Researcher: The target is a bacterial transcriptional regulator, with this sequence: MTDAELFRALGNDRRLQILAWLKDPTAHFPPQRDGDLIEDGVCGQLIAEKLGINASTLSEHMRVLQGCGLVIAKRIKQWTFYRRNGERLQALASIVGGI

The starting minibinder is: QLKFSISKLLKIISKIDSALKFLMKDTDDEEDIQKYGKGLNILGKIKSILKKKNHGFEEEEEEDEEEEEEEDEENEELAEAFLKIIKKQ

Folding the sequences together gives this model.
């Protein structure tokens, strides 16, 4: 993936908010019926509800974040759960530092 | 081939500025915080230069952003252009 894709993913306030929430999901989301907030991640429905957007719009945001590796998706039954990829975010410091 | 208006460049800088501020708050690593801070300083200098060249212009006629997918495609092109400009320094 390219450096531009990473900055593109971070160029949207909604996606930045998603990443901030996924850093500490138990502080921002209630317990889930299926899937553990830490081990599995946050169900997309909860994220969409918190942002006040529909599921299609959320899926596009998550597709962007997944495509550059910032978010990891896990499917359990019919639900998709998302957790943050901390290693990928660390790569941004090196990119900025090489400026 | 690609001719950026000053207004478009200022939008790119604003979005990258927001990303750097987010990253600074997101990490506990002081070395990374310092790197992000240097990036913000560079962007501030570039922004000041661009605003001086744009002085006396109104230019903010279409500051409004549409949403979602259109914004994302435009952001990718703008991010690539920004990285190219920085690397030429």
């Amino acid at each position: 993936m390219t450096d531009a894709e990473l900055f593109r993913a971070l160029g949207n306030d909604r996606r930045l908010q998603i990443l901030a929430w996924l850093k500490d999901p138990t502080a921002h989301f209630p317990p889930q019926r299926d899937g553990d907030l830490i081990e599995d991640g946050v169900c997309g429905q909860l994220i969409a509800e918190k942002l006040g957007i529909n599921a299609s719009t959320l899926s596009e945001h998550m597709r962007v974040l997944q495509g550059c590796g910032l978010v990891i998706a896990k499917r359990i039954k019919q639900w998709t759960f998302y957790r943050r990829n901390g290693e990928r975010l660390q790569a941004l410091a090196s990119i900025v530092g090489g400026i | 081939q690609l001719k950026f208006s000053i207004s478009k460049l200022l939008k790119i800088i604003s979005k990258i500025d927001s990303a750097l501020k987010f990253l600074m708050k997101d990490t506990d690593d002081e070395e990374d915080i310092q790197k992000y801070g240097k990036g913000l300083n560079i962007l501030g200098k570039i922004k000041s230069i661009l605003k001086k060249k744009n002085h006396g212009f109104e230019e903010e006629e279409e500051e409004d952003e549409e949403e979602e997918e259109e914004e994302d495609e435009e952001n990718e092109e703008l991010a690539e252009a920004f990285l190219k400009i920085i690397k030429k320094q």

Modeller: All the structures and outcomes here are model predictions, untested by experiment.

Researcher: The first trial makes the binder replacements E68S, E69F, D72E and I86A. Loop residue Glu68 grazes the target. In helix 3, Glu69 sits near target Glu60, Asp72 forms a salt bridge with target Arg15, and Ile86 rests against target Ile99. What happens?

Modeller: The modelled interface improves greatly, making this the current lead. Phe69 lies against target Glu60, His61 and Val64, and Glu72 pairs with target Arg8 as well as Arg15. Ser68 and Ala86 contribute little contact. Relieved charge repulsion and a longer acidic side chain probably help, though no replacement is isolated.

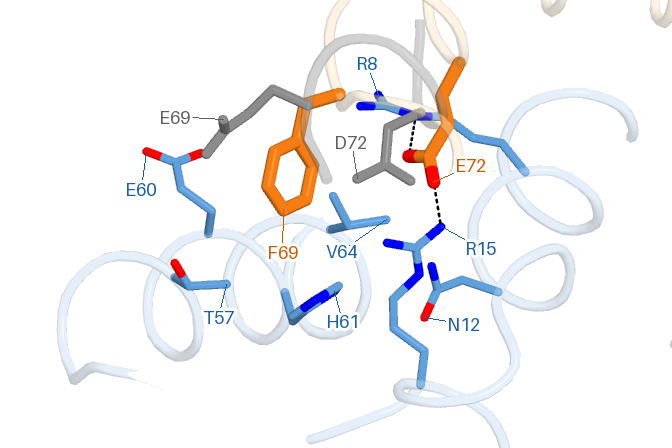
E69F and D72E near target Arg8, Arg15, Glu60, His61 and Val64, with old side chains gray, new ones orange and target residues blue. Throughout, dashed lines are the polar contacts of just the one model drawn; the text counts only contacts that most of the models share.

Researcher: What about I16M, G39S and E73K? Ile16 in helix 1 touches target Phe7, Gly39 in helix 2 has no steady partner, and Glu73 in helix 3 brushes target Arg8.

Modeller: Predicted binding is improved, and all three carry forward. Met16 keeps the Phe7 contact, while Ser39 meets target Ile99 and hydrogen-bonds to its backbone. That bond may outweigh placing Lys73 near the similarly charged Arg8, but the credit cannot be divided.

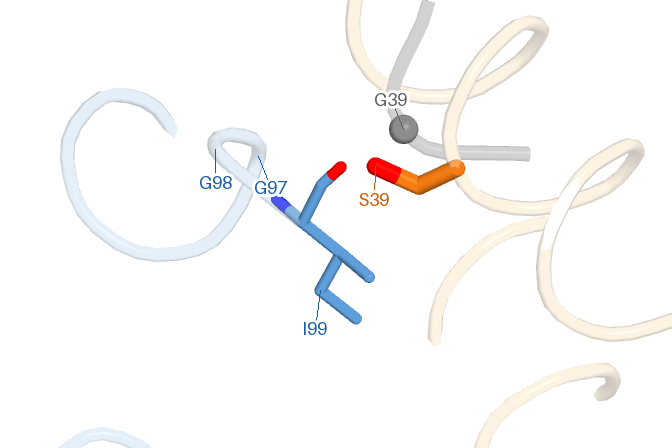
G39S beside target Gly97, Gly98 and Ile99.

Researcher: And E65D, at a binder loop position with no lasting target contact?

Modeller: Predicted binding is essentially unchanged, so the current lead stays. Asp65 finds no partner either, and the binder's Tyr36 loses a backbone bond to target Ser94 at no evident cost.

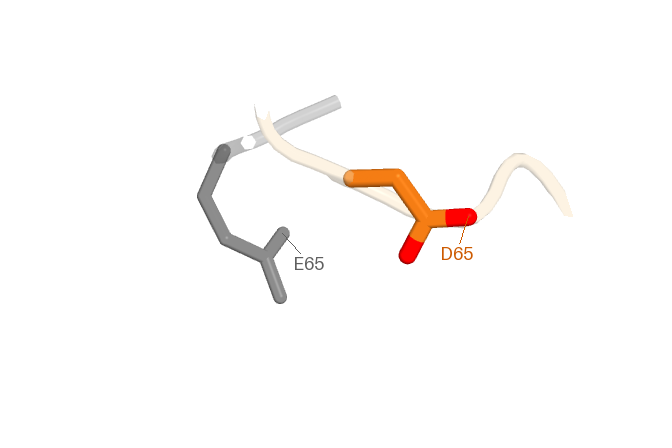
E65D, with the old binder laid onto the new pose and no target residue close enough to draw.

Researcher: Take S39Y, F69E, E80Y and L83I. Ser39 bonds to target Ile99, and Phe69 covers the target's Glu60 patch. In helix 3, Glu80 touches target Ala4, and Leu83 sits against target Asp3, Ala4, Phe7 and Ile99.

Modeller: The modelled interface deteriorates sharply, leaving no reliable pose from which to read contacts. Restoring an acid near Glu60 and crowding Ile99 with tyrosine are plausible causes.

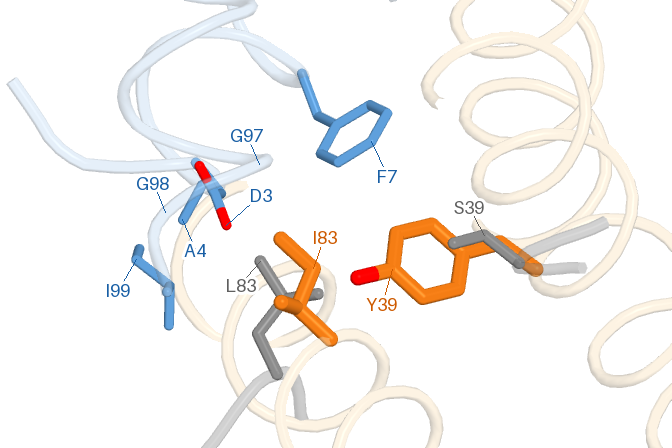
L83I and S39Y near target Asp3, Ala4, Phe7 and Ile99.

Researcher: How do F22L, S39Q and L83M fare? Phe22 in helix 1 lies against target Leu16 and Leu19, while Ser39 and Leu83 both meet target Ile99.

Modeller: Predicted binding is greatly reduced, and the binder's placement becomes uncertain. Leucine offers less surface than phenylalanine, and the longer glutamine and methionine may fit poorly around Ile99. Any of these could be responsible.

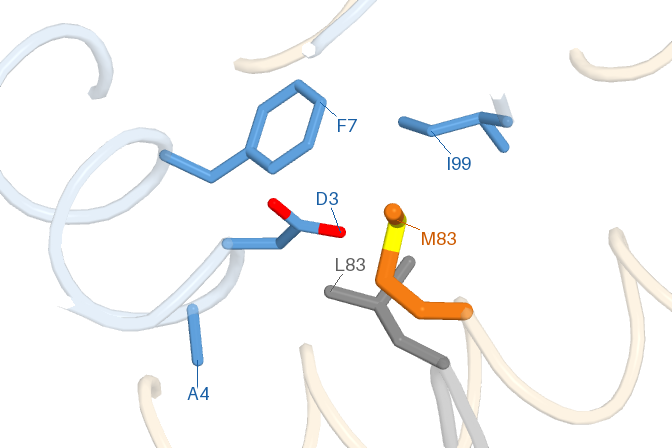
L83M among target Asp3, Ala4, Phe7 and Ile99.

Researcher: Consider A19M, Y36R and E80L. Ala19 in helix 1 nestles against target Phe7 and Leu10. Tyr36 in helix 2 touches target Ala93 and Gly97 and bonds to the backbone of Ala93 and Ser94. Glu80 meets target Ala4.

Modeller: The modelled interface deteriorates severely, with no dependable pose. Methionine may overfill alanine's space, and arginine trades an aromatic ring for a flexible, charged chain, but their effects cannot be separated.

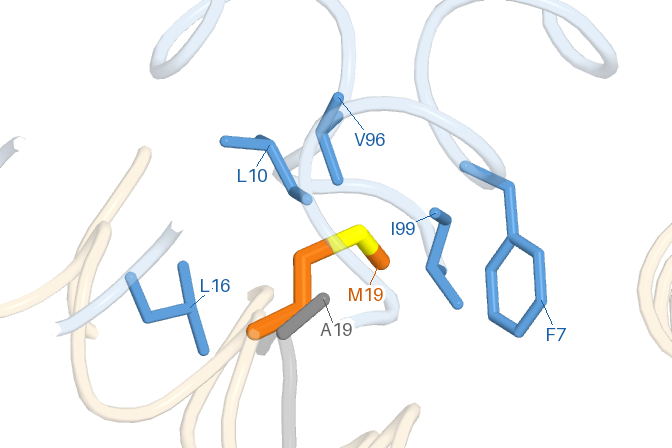
A19M near target Phe7, Leu10, Leu16 and Val96.

Researcher: What does K35Q do alone? Lys35 in helix 2 touches target Gly97 and hydrogen-bonds to the backbone of target Ser94.

Modeller: The modelled interface improves, and this becomes the current lead. Gln35 contacts target Ala93 and Gly97 and bonds to the backbone of both. The binder's bonds to Ser94 disappear, while its Leu23 gains contact with target Leu92. An amide can both donate and accept hydrogen bonds, which probably suits this exposed backbone.

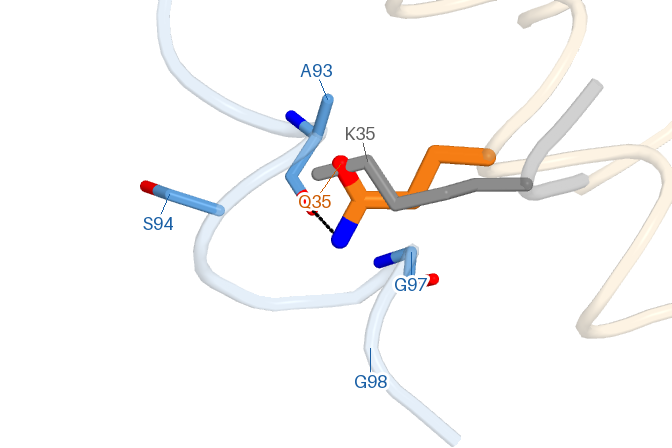
K35Q beside target Ala93, Ser94, Gly97 and Gly98.

Researcher: Next come A19G, F22Y, Y36F and F69L. On the target, Ala19 touches Phe7 and Leu10; Phe22 touches Leu16, Leu19 and Ala20; Tyr36 bonds to Ala93; and Phe69 meets Glu60 and His61, with a backbone bond to Arg8.

Modeller: Predicted binding is reduced by a wide margin, and no pose is trustworthy. Glycine can destabilize a helix, Tyr22 brings a hydroxyl to a nonpolar patch, Phe36 lacks one, and Leu69 covers less surface. Which matters most is unresolved.

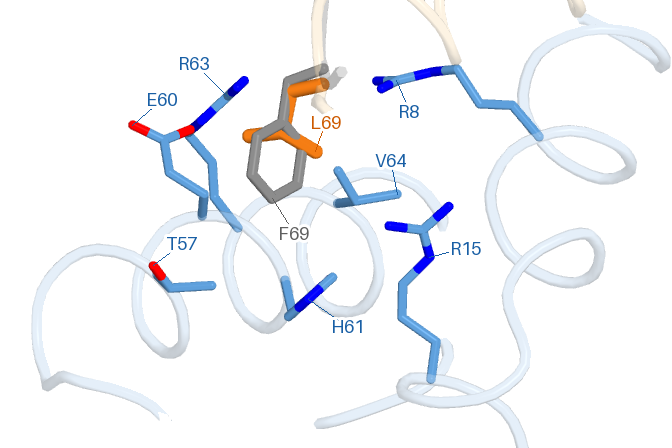
F69L near target Arg8, Glu60, His61 and Val64.

Researcher: What of K15R, Q35M, E76I and K87L? Lys15 in helix 1 skims target Gly11, and Gln35 has its backbone partners. In helix 3, Glu76 touches target Ala4 and the similarly charged Glu5. Lys87 pairs with target Asp3, bonds to the backbone of Ile95 and touches Gly98 and Ile99.

Modeller: There is a large deterioration in the modelled interface, and the binder has no convincing position. Met35 and Leu87 cannot supply the polar interactions they displace, which may be why.

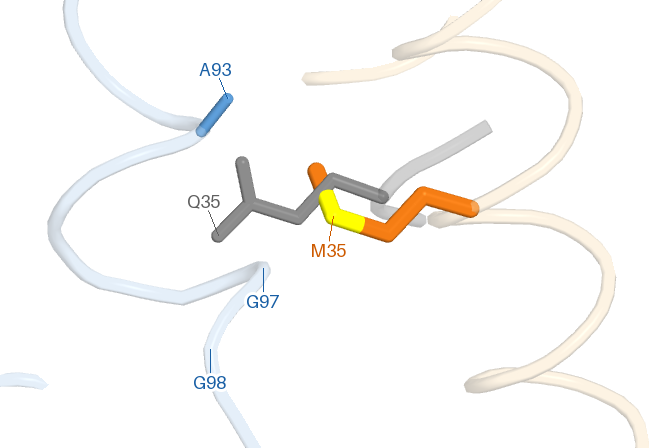
Q35M near target Ala93, Gly97 and Gly98, with the variant laid onto the earlier design's pose.

Researcher: And K73Q, where the lysine only grazes target Arg8?

Modeller: Predicted binding is about unchanged, so Lys73 stays. Glutamine is just as peripheral, suggesting that charge matters little here. The binder's Gln35 loses its bond to target Ala93 without apparent penalty.

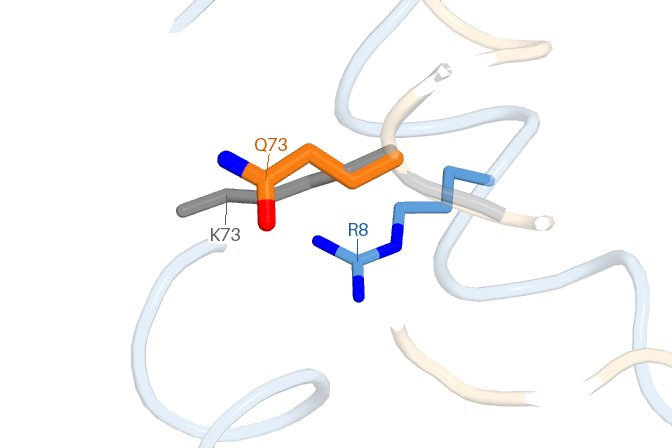
K73Q beside target Arg8.

Researcher: Suppose the binder takes D26W, I42Y, E76Y and K87N. Asp26 in helix 1 forms salt bridges with target Lys23 and Arg84, plus a backbone bond to Lys23. Ile42 in helix 2 touches target Ile99, Glu76 meets target Ala4 and Glu5, and Lys87 pairs with target Asp3.

Modeller: Predicted binding is strongly reduced, and the pose shifts. Trp26 lies against target Leu19, Leu70 and Arg84, with a backbone bond to Arg84. Tyr42 reaches target Val96 and Ile99, Tyr76 meets target Phe7 and Arg8, and Asn87 keeps only faint contact. The added aromatic surface apparently cannot make up for the lost salt bridges and altered fit.

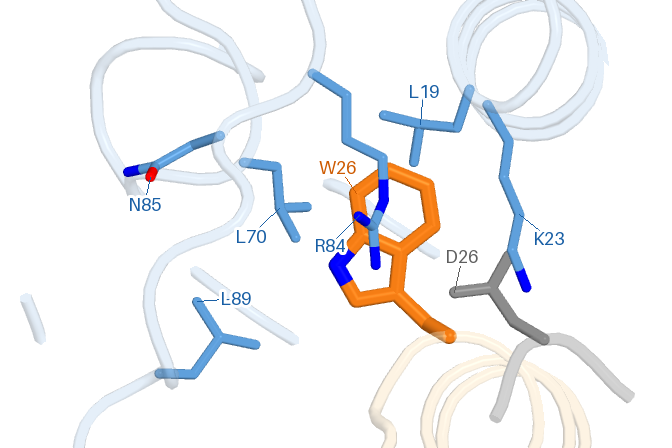
D26W near target Leu19, Lys23, Leu70 and Arg84.

Researcher: What about D26N alone, at that same aspartate between target Lys23 and Arg84?

Modeller: The modelled interface deteriorates greatly. Asn26 hydrogen-bonds to Arg84, but the salt bridges and the bond to Lys23 are gone. Since asparagine is nearly the same size as aspartate, the negative charge is probably what matters.

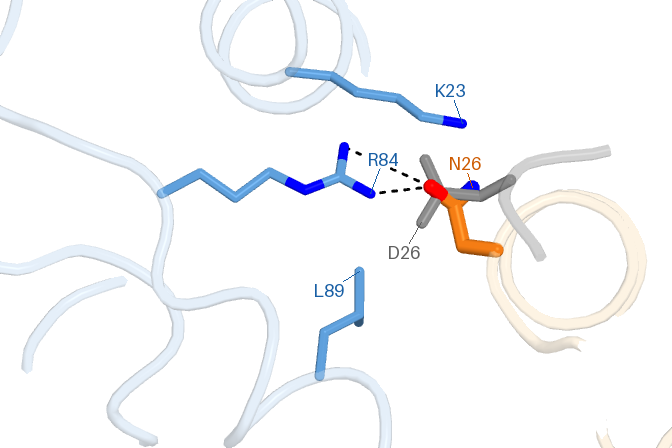
D26N near target Lys23, Arg84 and Leu89.

Researcher: Another trial combines L23F, Y36F, E76Q and L83E. Leu23 in helix 1 touches target Leu10 and Leu92. Tyr36 bonds to target Ala93, Glu76 neighbours target Glu5, and Leu83 lies by target Asp3 and Phe7.

Modeller: Predicted binding is heavily reduced, with no credible pose. Glu83 would put an acid beside Asp3 in a largely nonpolar site, and Phe23 may be too bulky, though neither is tested alone.

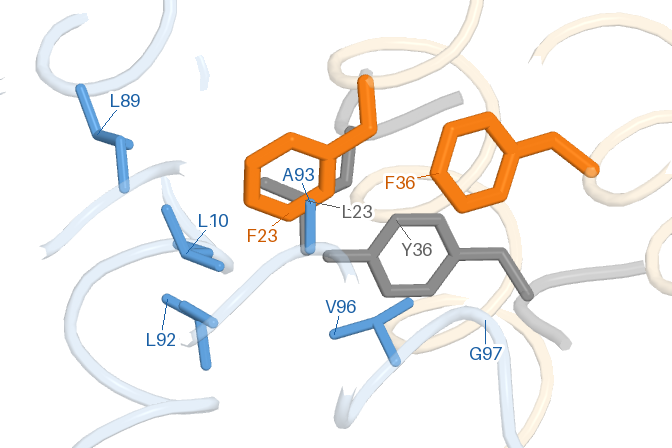
L23F and Y36F near target Leu10, Leu92, Ala93 and Gly97.

Researcher: How does Y36F fare by itself? The tyrosine touches target Ala93 and Gly97 and bonds to the Ala93 backbone.

Modeller: Predicted binding is reduced. Phe36 still touches Ala93 but loses the hydrogen bond and the Gly97 contact. The binder's Gln35 and Ser39 also lose bonds to target Ala93 and Ile99, respectively. The hydroxyl seems to help hold helix 2 in place.

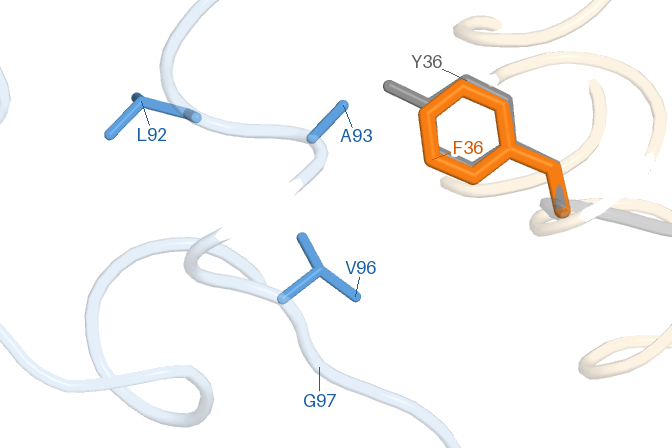
Y36F beside target Leu92, Ala93, Val96 and Gly97.

Researcher: And Y36F together with E65D and A79I? Besides Tyr36 with its Ala93 bond, these involve the partnerless Glu65 and helix 3's Ala79, which brushes target Ala4.

Modeller: Again the modelled interface deteriorates. Phe36 touches target Leu92, Ala93 and Val96, Ile79 rests against Ala4, and Asp65 stays free. The extra nonpolar contact does not appear to offset the missing hydroxyl.

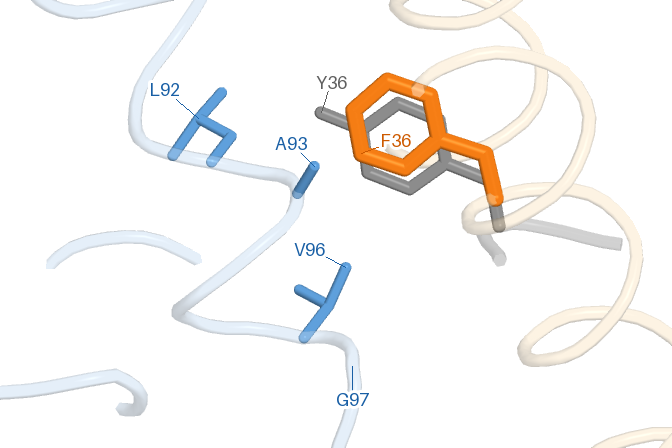
Y36F with target Leu92, Ala93, Val96 and Gly97.

Researcher: What happens with L23Y, D26F and E80D? Leu23 meets target Leu10 and Leu92, Asp26 pairs with target Lys23 and Arg84, and Glu80 touches target Ala4.

Modeller: A steep reduction in predicted binding follows, and the pose is unresolved. Losing the charge at 26 could be enough, judging by D26N, and Tyr23 may also crowd the target's leucines.

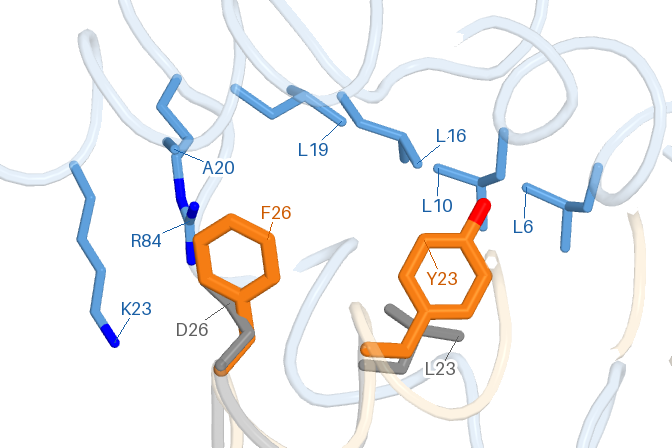
L23Y and D26F near target Leu10, Leu19, Lys23 and Arg84, with the variant laid onto the earlier design's pose.

Researcher: How about L23M, F69H, E72D and L83F? On the target, Leu23 touches Leu10 and Leu92, Phe69 meets Glu60 and His61, Glu72 pairs with Arg8 and Arg15, and Leu83 sits by Phe7 and Ile99.

Modeller: The modelled interface deteriorates drastically, with no secure placement. Asp72 has less reach, His69 is more polar, and both leucine sites change shape, so no single cause stands out.

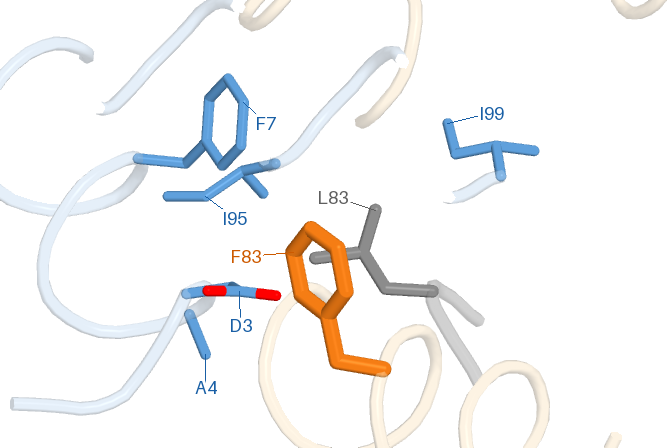
L83F among target Asp3, Ala4, Phe7, Ile95 and Ile99.

Researcher: Which design is best overall?

Modeller: The current lead, carrying I16M, K35Q, G39S, E68S, E69F, D72E, E73K and I86A. Its interface is confidently modelled, and predicted binding is greatly improved over the start. Its sequence is: QLKFSISKLLKIISKMDSALKFLMKDTDDEEDIQQYGKSLNILGKIKSILKKKNHGFEEEEEEDEEESFEEEKENEELAEAFLKIAKKQ

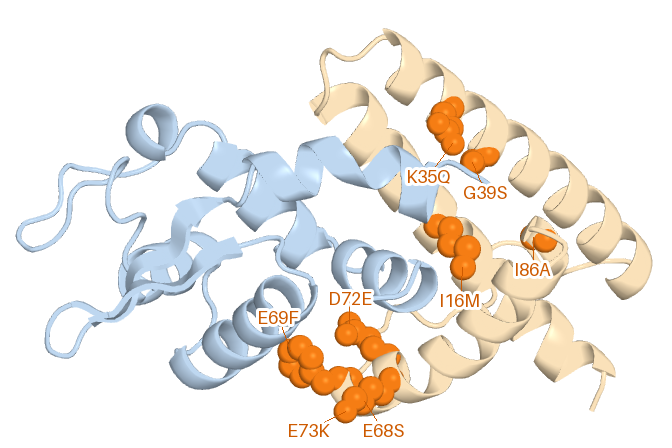
The final complex, with the target pale blue, the binder pale orange and side chains that differ from the start as orange spheres.

Researcher: What does this target want from a binder?

Modeller: The predictions favor nonpolar side chains over the target's Phe7, Leu10, Leu16, Leu19, Leu92 and Ile99, supplied by the binder's Met16, Ala19, Leu20, Phe22, Leu23, Ile42, Leu43 and Leu83. Binder Phe69 covers target Glu60 and His61. Along the target backbone from Ala93 to Ile99, they favor hydrogen-bonding side chains: Gln35, Tyr36 and the small Ser39. They also favor complementary charges: binder Asp26 for target Lys23 and Arg84, binder Glu72 for target Arg8 and Arg15, and binder Lys87 for target Asp3.

The evidence is clearest for Asp26, Gln35 and Tyr36, each changed alone, while binder positions 65 and 73 tolerate the replacements tried. The predictions argue against neutralizing Asp26 or removing the Tyr36 hydroxyl. More tentatively, since these changes come only in combinations, they disfavor acids facing target Glu60 or Asp3, bulk at binder position 39, and reshaping binder positions 19, 22, 23 and 83.